# Tuning a minibinder against a family 28 glycosyl transferase domain

The target, a glycosyl transferase family 28 C-terminal domain-containing protein from the Terrabacteria group: MILVLLGTQNNSFHRLLEEVEKNIKNKTIQEEVIVQAGYTKFESKNMKIIDLMSKEELAEYQDKASLIITHGGVGSIISSIEKGKKVIAVPRKHEYGEHVNNHQIQIIKDFTDKGYIIGIENVEDLHDAIIKSKTFEPIKYQPNNSKMLKIIENFIENI

The starting minibinder, 86 residues long: SLQLQAFIFLVSLSDEERSRASRRLLGKVAARRRKVANSDMSDAKKERAFRRLDKVERMINKIDDAIAKGLEPDFDDVADFDFDDD

The site had two main parts. One was the target's C-terminal helix and tail, where Met148, Leu149, Ile152, Phe155, Ile156 and Ile159 formed a greasy ridge edged by Glu153 and Glu157. The binder's three helices gathered around it, with helix 1 also reaching target Val74 and Phe111. The other was a more polar patch around target Thr8, Gln9, Ser76, His99 and His103, covered by a long binder loop.

All structures and binding outcomes here were computed, and none was measured. Each candidate was built on the current lead, meaning the best design up to that point, and compared with it.

## 1. Q5R

Let's talk about Q5R, in helix 1, where binder Gln5 rested against target Met148. It was predicted to help binding, and this candidate became the current lead. Arg5 kept the same partner, so the contacts did not explain the gain, although arginine's long aliphatic stem is a reasonable neighbour for methionine.

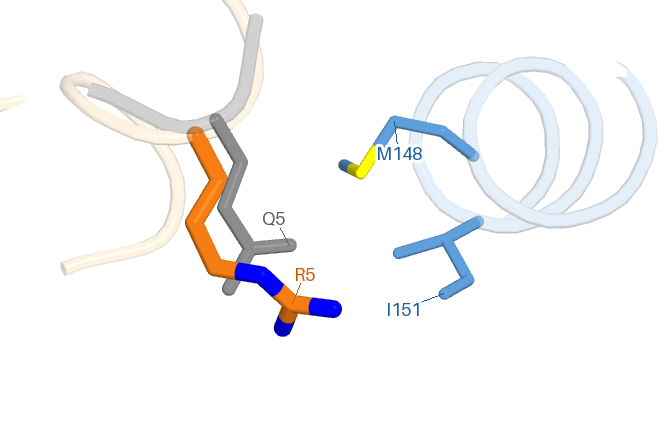
Q5R beside target Met148 and Ile151, with the old side chain in gray, the new one in orange and target residues in blue. Here and below, any dashes link polar atoms that lie close in one sampled model; the text goes by what most predictions agree on, which may be fewer bonds.

## 2. L4M+L53M

Consider L4M+L53M. Binder Leu4 in helix 1 only grazed target Ile107 and Asp110, while Leu53 in helix 3 lay against target Ile159. The pair improved predicted binding and was carried forward. Met4 settled onto target Gln106 and Ile107, and Met53 stayed on Ile159. Methionine's flexible reach may have closed a gap at position 4, but neither mutation was tested alone.

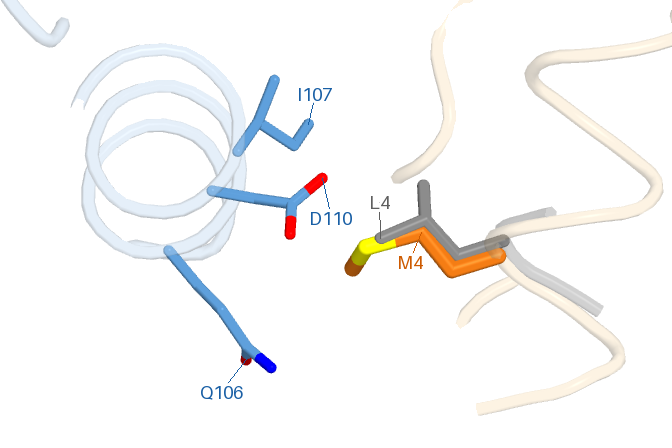
L4M with target Gln106, Ile107 and Asp110.

## 3. R24E

R24E reversed the charge of binder Arg24 in helix 2, which touched target Leu149 and formed a salt bridge with Glu153. The modelled complex was likely no tighter or looser than with the current lead, so Arg24 stayed. Glu24 sat against target Glu153 despite their like charges, suggesting that this salt bridge contributed little.

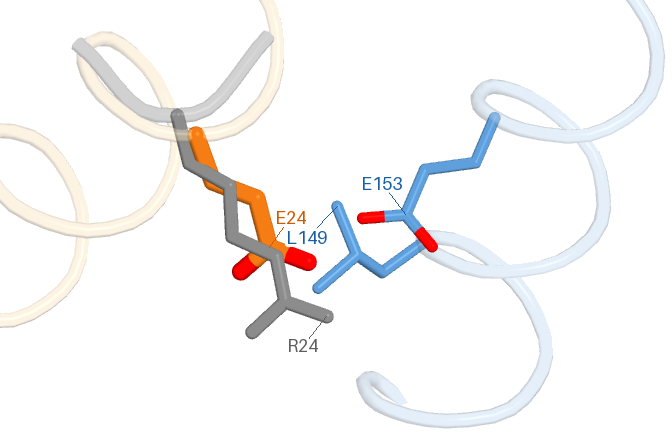
R24E with target Leu149 and Glu153.

## 4. R5V+F75T

Let's talk about R5V+F75T. Binder Arg5 contacted target Met148, and Phe75 in the long loop leaned on target His103. The pair was predicted to hurt binding badly and was dropped.

Val5 reached target Met148, Ile151 and Ile152, but Thr75 scarcely met His103, and binder Ile8 lost target Val74 and Phe111. Either the missing aromatic ring or the altered seating of helix 1 could have been responsible.

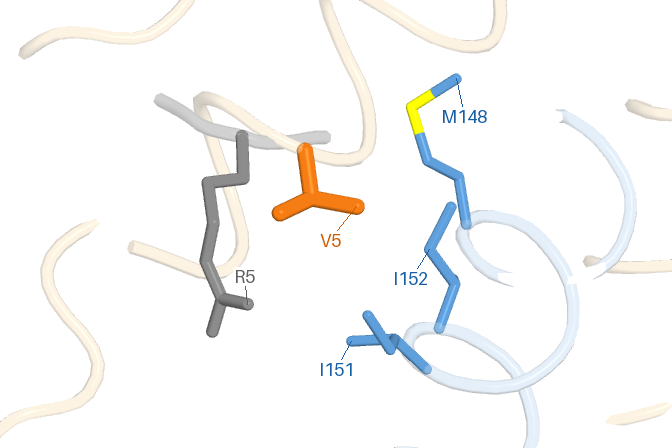
R5V with target Met148, Ile151 and Ile152.

## 5. L2M+R32Q+D74E

Consider L2M+R32Q+D74E. Binder Leu2 in helix 1 touched target Phe155. Arg32 in helix 2 lay along target Ile156, Glu157 and Ile159, hydrogen bonding to the backbone of Glu157 and Ile159, while loop residue Asp74 hydrogen bonded to target Gln9 and His99. The combination left predicted binding about the same and was not kept.

Met2 added target Ile151, Gln32 let go of Ile159, and Glu74 touched its partners without hydrogen bonds. These changes may have been minor, or may have cancelled out.

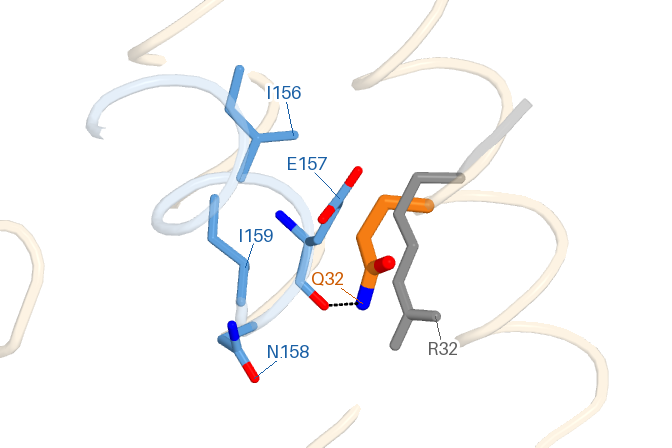
R32Q with target Ile156, Glu157, Asn158 and Ile159.

## 6. V29W+L71S

V29W+L71S changed binder Val29, which sat on target Ile156 from helix 2, and loop residue Leu71, which brushed target Thr8. The complex was predicted to be far looser, and the current lead stood. Trp29 hardly touched Ile156, Ser71 remained marginal, and binder Ala49 lost target Ile159. Tryptophan may have been too bulky for valine's place, though the serine could also have contributed.

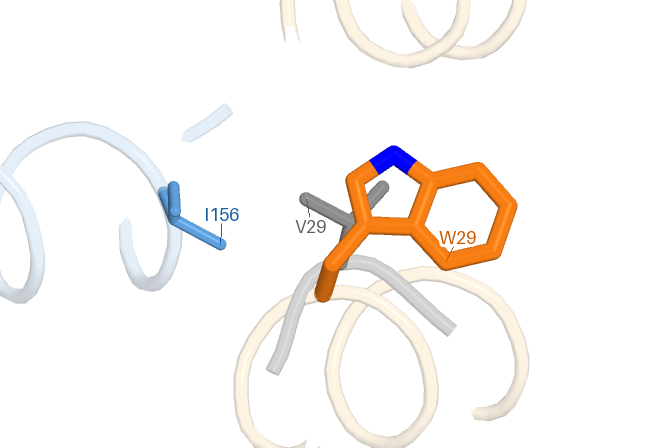
V29W with target Ile156.

## 7. L2M

Let's talk about L2M alone, replacing the binder leucine that rested on target Phe155. It made no real difference to predicted binding and was set aside. Met2 touched both Ile151 and Phe155 on the target. So near the binder's N terminus, where helices often fray, extra hydrophobic contact may have been worth little.

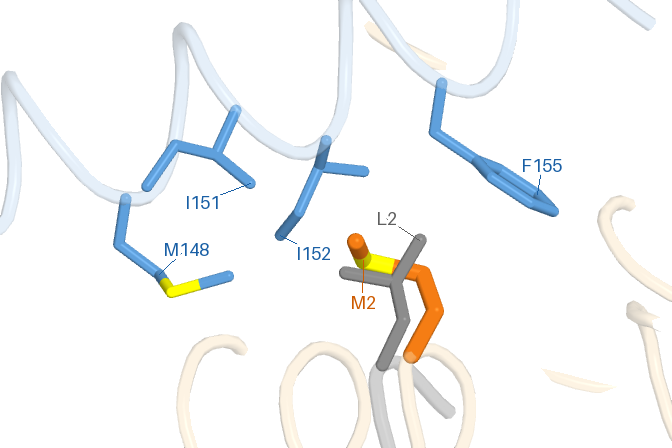
L2M with target Met148, Ile151, Ile152 and Phe155.

## 8. L2K+L13F+E72V

Consider L2K+L13F+E72V. Binder Leu2 touched target Phe155, and Leu13, just after helix 1, touched target Asn145. Binder Glu72 nestled against target Gly73 and Gly75, hydrogen bonding to His71, Ser76 and the backbone of Gly75 and Ser76, while its own backbone bonded to Thr8. Predicted binding worsened sharply, and the candidate was discarded.

The binder shifted on the target. Val72 retained only Gly75, Lys2 moved to Ile151, and Phe13 stayed on Asn145. Valine's side chain cannot hydrogen bond, which made it a plausible cause, but so was putting lysine beside the greasy ridge.

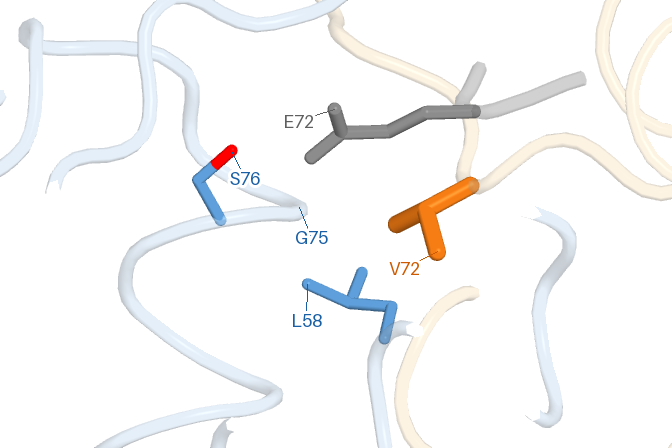
E72V with target Leu58, Gly75 and Ser76, the old binder overlaid on the new pose.

## 9. I8W+L13H

I8W+L13H replaced binder Ile8, which met target Val74 and Phe111 from helix 1, and Leu13, next to target Asn145. The modelled complex was likely much looser, so neither was kept. His13 held Asn145, but Trp8 lost Phe111, and binder Val11 and Ser12 came away from target Val74 and Ile78. The large indole may have propped helix 1 off the surface, although its effect was not isolated.

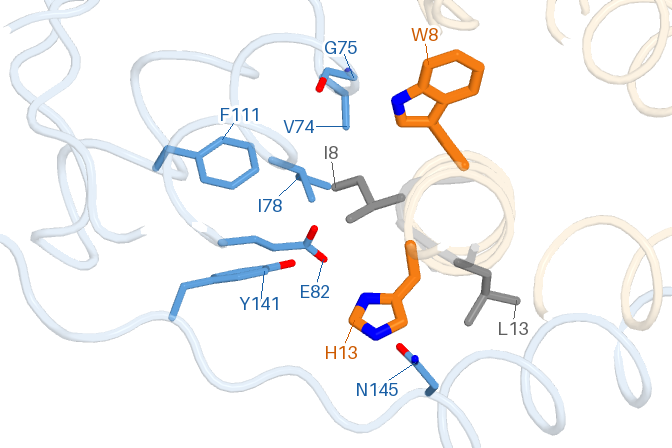
I8W+L13H with target residues including Val74, Ile78, Phe111 and Asn145.

## 10. V11S+L25V+A49G

Let's talk about V11S+L25V+A49G, one mutation in each helix. Binder Val11 touched target Val74, Leu25 spanned target Leu149, Ile152 and Ile156, and Ala49 met target Ile159. The set was predicted to hurt binding greatly and was dropped.

Val25 reached only Ile152, Ser11 and Gly49 almost lost their partners, and binder Val56 left target Ile156. Each mutation removed nonpolar carbon, so the loss probably reflected thinner hydrophobic packing overall.

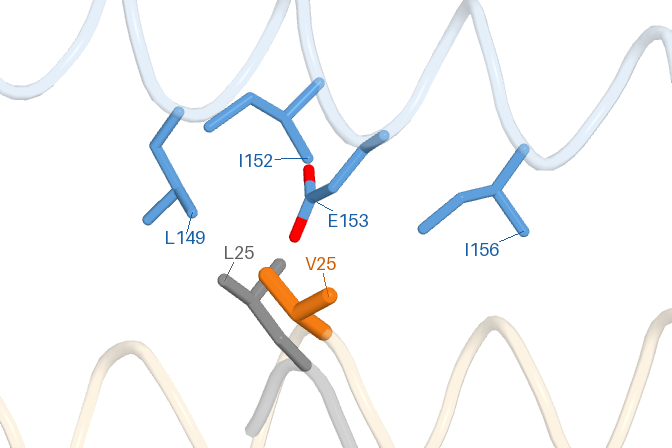
L25V with target Leu149, Ile152, Glu153 and Ile156.

## 11. R5M+R24K

Consider R5M+R24K. Binder Arg5 lay on target Met148, while Arg24 touched target Leu149 and paired with Glu153. Computed binding was far worse, and both arginines stayed.

Lys24 preserved the salt bridge, but Met5 turned to target Asp110 and Phe111, and binder Leu2, Phe7 and Phe9 lost target Phe155, Val74 and Ile152, respectively. Since position 24 had tolerated even glutamate, a disturbance of helix 1 by Met5 seemed the likelier explanation.

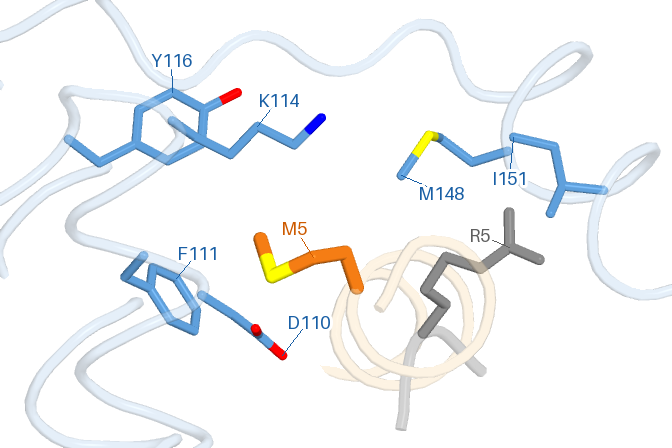
R5M with target residues including Asp110, Phe111 and Met148.

## 12. F9Q+A49E+D74E

In F9Q+A49E+D74E, the first mutation removed a helix 1 ring that covered target Asn145, Met148, Leu149 and Ile152. Binder Ala49 touched target Ile159, and Asp74 bonded to target Gln9 and His99. The complex was expected to be much looser, and the candidate was rejected.

The binder's new Gln9 met only target Pro143 and Met148, Glu49 grazed Asn158, and Glu74 rested on His99. D74E had appeared in a neutral combination, so suspicion fell on the polar replacements along the hydrophobic ridge.

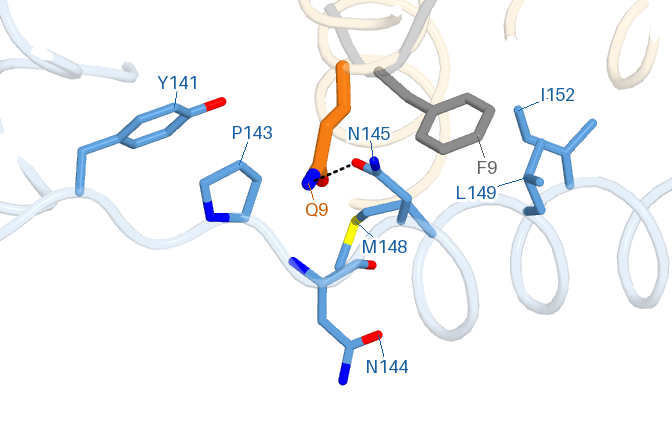
F9Q with target residues including Pro143, Asn145, Met148, Leu149 and Ile152.

## 13. R32Q

Let's talk about R32Q by itself. Binder Arg32 lay on target Ile156 and bonded to the backbone of Glu157 and Ile159. Predicted binding was essentially unchanged, and the current lead remained. Gln32 kept Ile156 and the Glu157 hydrogen bond but lost Ile159, suggesting that the bond to the target's last residue was dispensable.

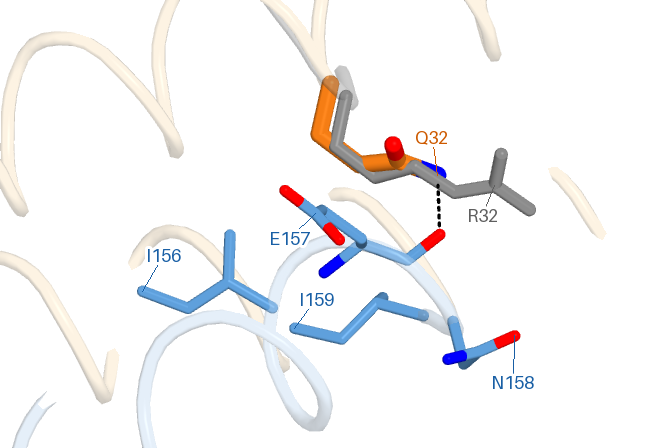
R32Q beside target residues Ile156 through Ile159.

## 14. R52E

Consider R52E, a charge reversal in helix 3, where binder Arg52 leaned on target Ile159. It tended to leave computed binding alone and was not adopted. Glu52 made the same contact, which probably depended on the methylene groups both side chains offer more than on the charged tip.

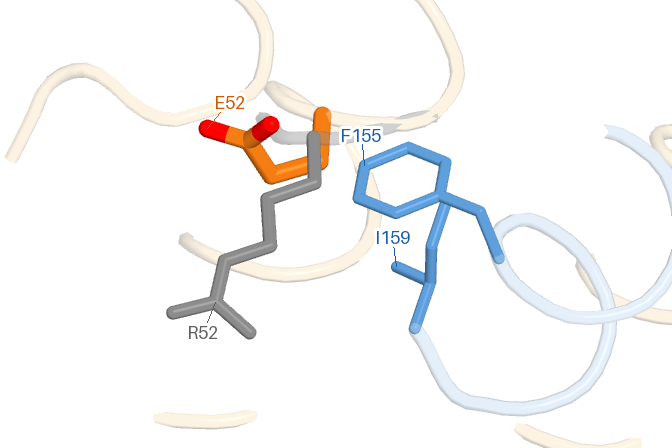
R52E with target Phe155 and Ile159.

## 15. R32S

R32S cut back the binder arginine that reached target Ile156, Glu157 and Ile159. The predicted complex was about as tight as with the current lead, which was retained. Ser32 touched only Ile156 and hydrogen bonded to its backbone. Together with the glutamine result, this suggested that polar side chains of quite different lengths could serve here.

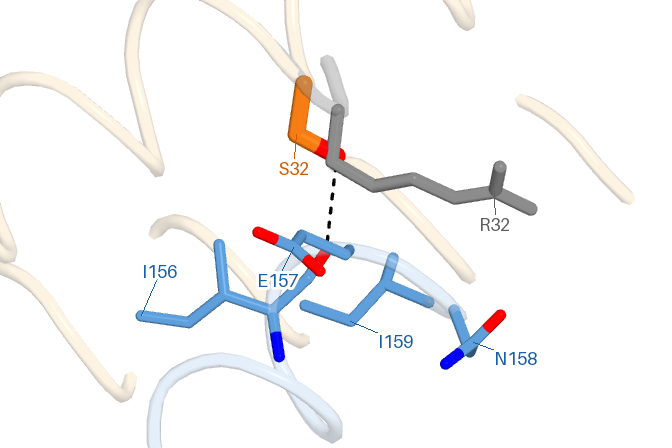
R32S with target Ile156, Glu157, Asn158 and Ile159.

## 16. E72Y

Let's talk about E72Y. Binder Glu72 tied the long loop to target Thr8, His71, Gly75 and Ser76 through hydrogen bonds. The mutation was predicted to hurt binding severely and was discarded.

Tyr72 lay against target Gly75 and Ser79 with none of those bonds, and binder Asp74 lost its bond to target His99. A carboxylate suits the exposed backbone NH groups at the start of a helix, which may explain why neither tyrosine nor the earlier valine reproduced the network.

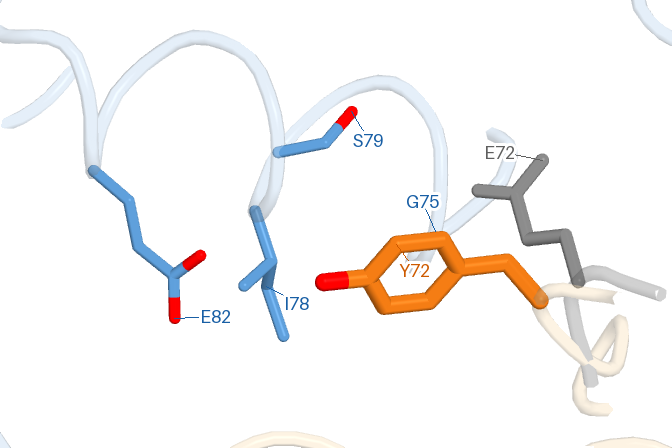
E72Y with target Gly75, Ile78, Ser79 and Glu82, the old binder overlaid on the new pose.

## 17. L2M+S12G+R32Q

Consider L2M+S12G+R32Q. Binder Leu2 touched target Phe155, Ser12 at the end of helix 1 met target Ile78, and Arg32 reached target Ile156, Glu157 and Ile159. The trio improved predicted binding and became the current lead.

Met2 added target Ile151, Gln32 released Ile159, and Gly12 only skimmed Ile78 and Glu82. Binder Arg24 also gained packing against target Glu153. L2M and R32Q had each been neutral, which pointed to S12G or to the combination. Glycine might have eased the end of the helix, but the contacts gave no clear reason.

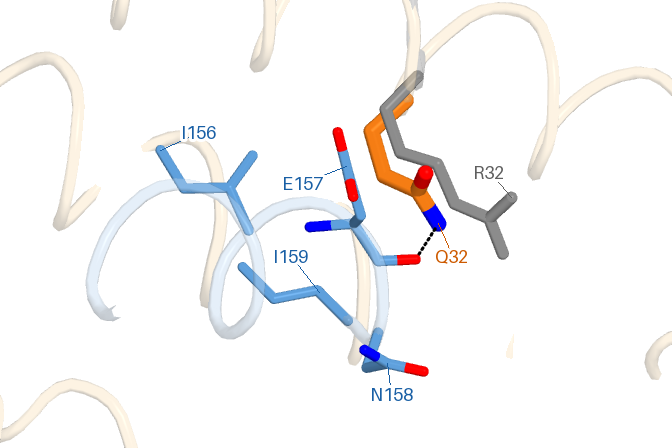
R32Q next to target Ile156, Glu157, Asn158 and Ile159.

## 18. A6G+A49Y

A6G+A49Y changed binder Ala6, which sat on target Ile152 from helix 1, and Ala49, which met target Ile159 from helix 3. The modelled complex was likely far looser, so both alanines stayed.

Gly6 made only glancing contact, Tyr49 remained on Ile159, and binder Met4, Phe7 and Lys28 lost target Ile107, Val74 and Ile156, respectively. A mid-helix glycine may have destabilised helix 1, or tyrosine's bulk may have nudged the binder.

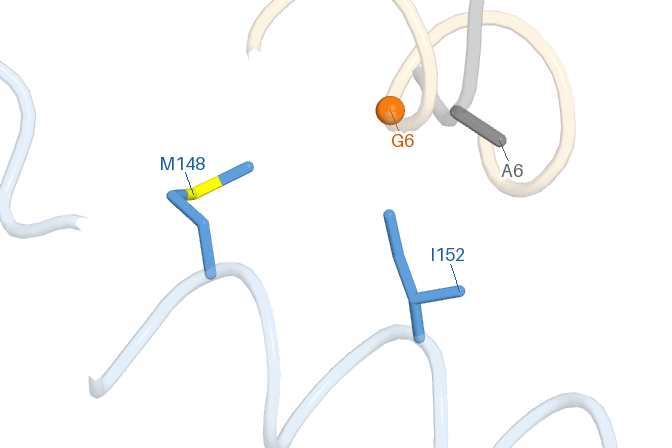
A6G with target Met148 and Ile152.

## The best design and what the target wants

Candidate 17 was the best overall, carrying L2M+L4M+Q5R+S12G+R32Q+L53M. Its predicted binding was far better than that of the starting design, and its interface was modelled with confidence.

Its sequence: SMQMRAFIFLVGLSDEERSRASRRLLGKVAAQRRKVANSDMSDAKKERAFRRMDKVERMINKIDDAIAKGLEPDFDDVADFDFDDD

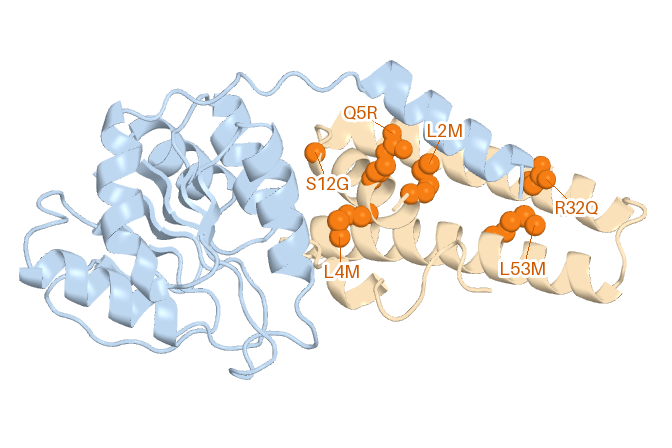
The whole final complex, with the target in pale blue, the binder in pale orange and side chains that differ from the start as orange spheres.

The predictions favored closely fitted hydrophobic cover for the target's C-terminal ridge: aromatic Phe9 and aliphatic Leu25 on the binder, supported by small Ala6, Val29 and Ala49. Binder Phe7, Ile8 and Val11 covered target Val74, and arginine was the preferred residue at binder position 5. Methionines at 4 and 53 and glycine at 12 were favored within their combinations.

At the polar patch, the predictions favored binder Glu72 bonding to target His71, Gly75 and Ser76, with binder Asp74 and Asp76 engaging target His99 nearby. Binder positions 24, 32 and 52 tolerated the single mutations tried, and position 2 accepted leucine or methionine.

The clearest thing to avoid was replacing binder Glu72 with an aromatic or nonpolar side chain. On the less direct evidence of combined mutations, the predictions also disfavored tryptophan at binder positions 8 and 29, nonpolar replacements for Arg5, departures from Ala49, and smaller or more polar residues at 6, 9, 11, 25 and 75.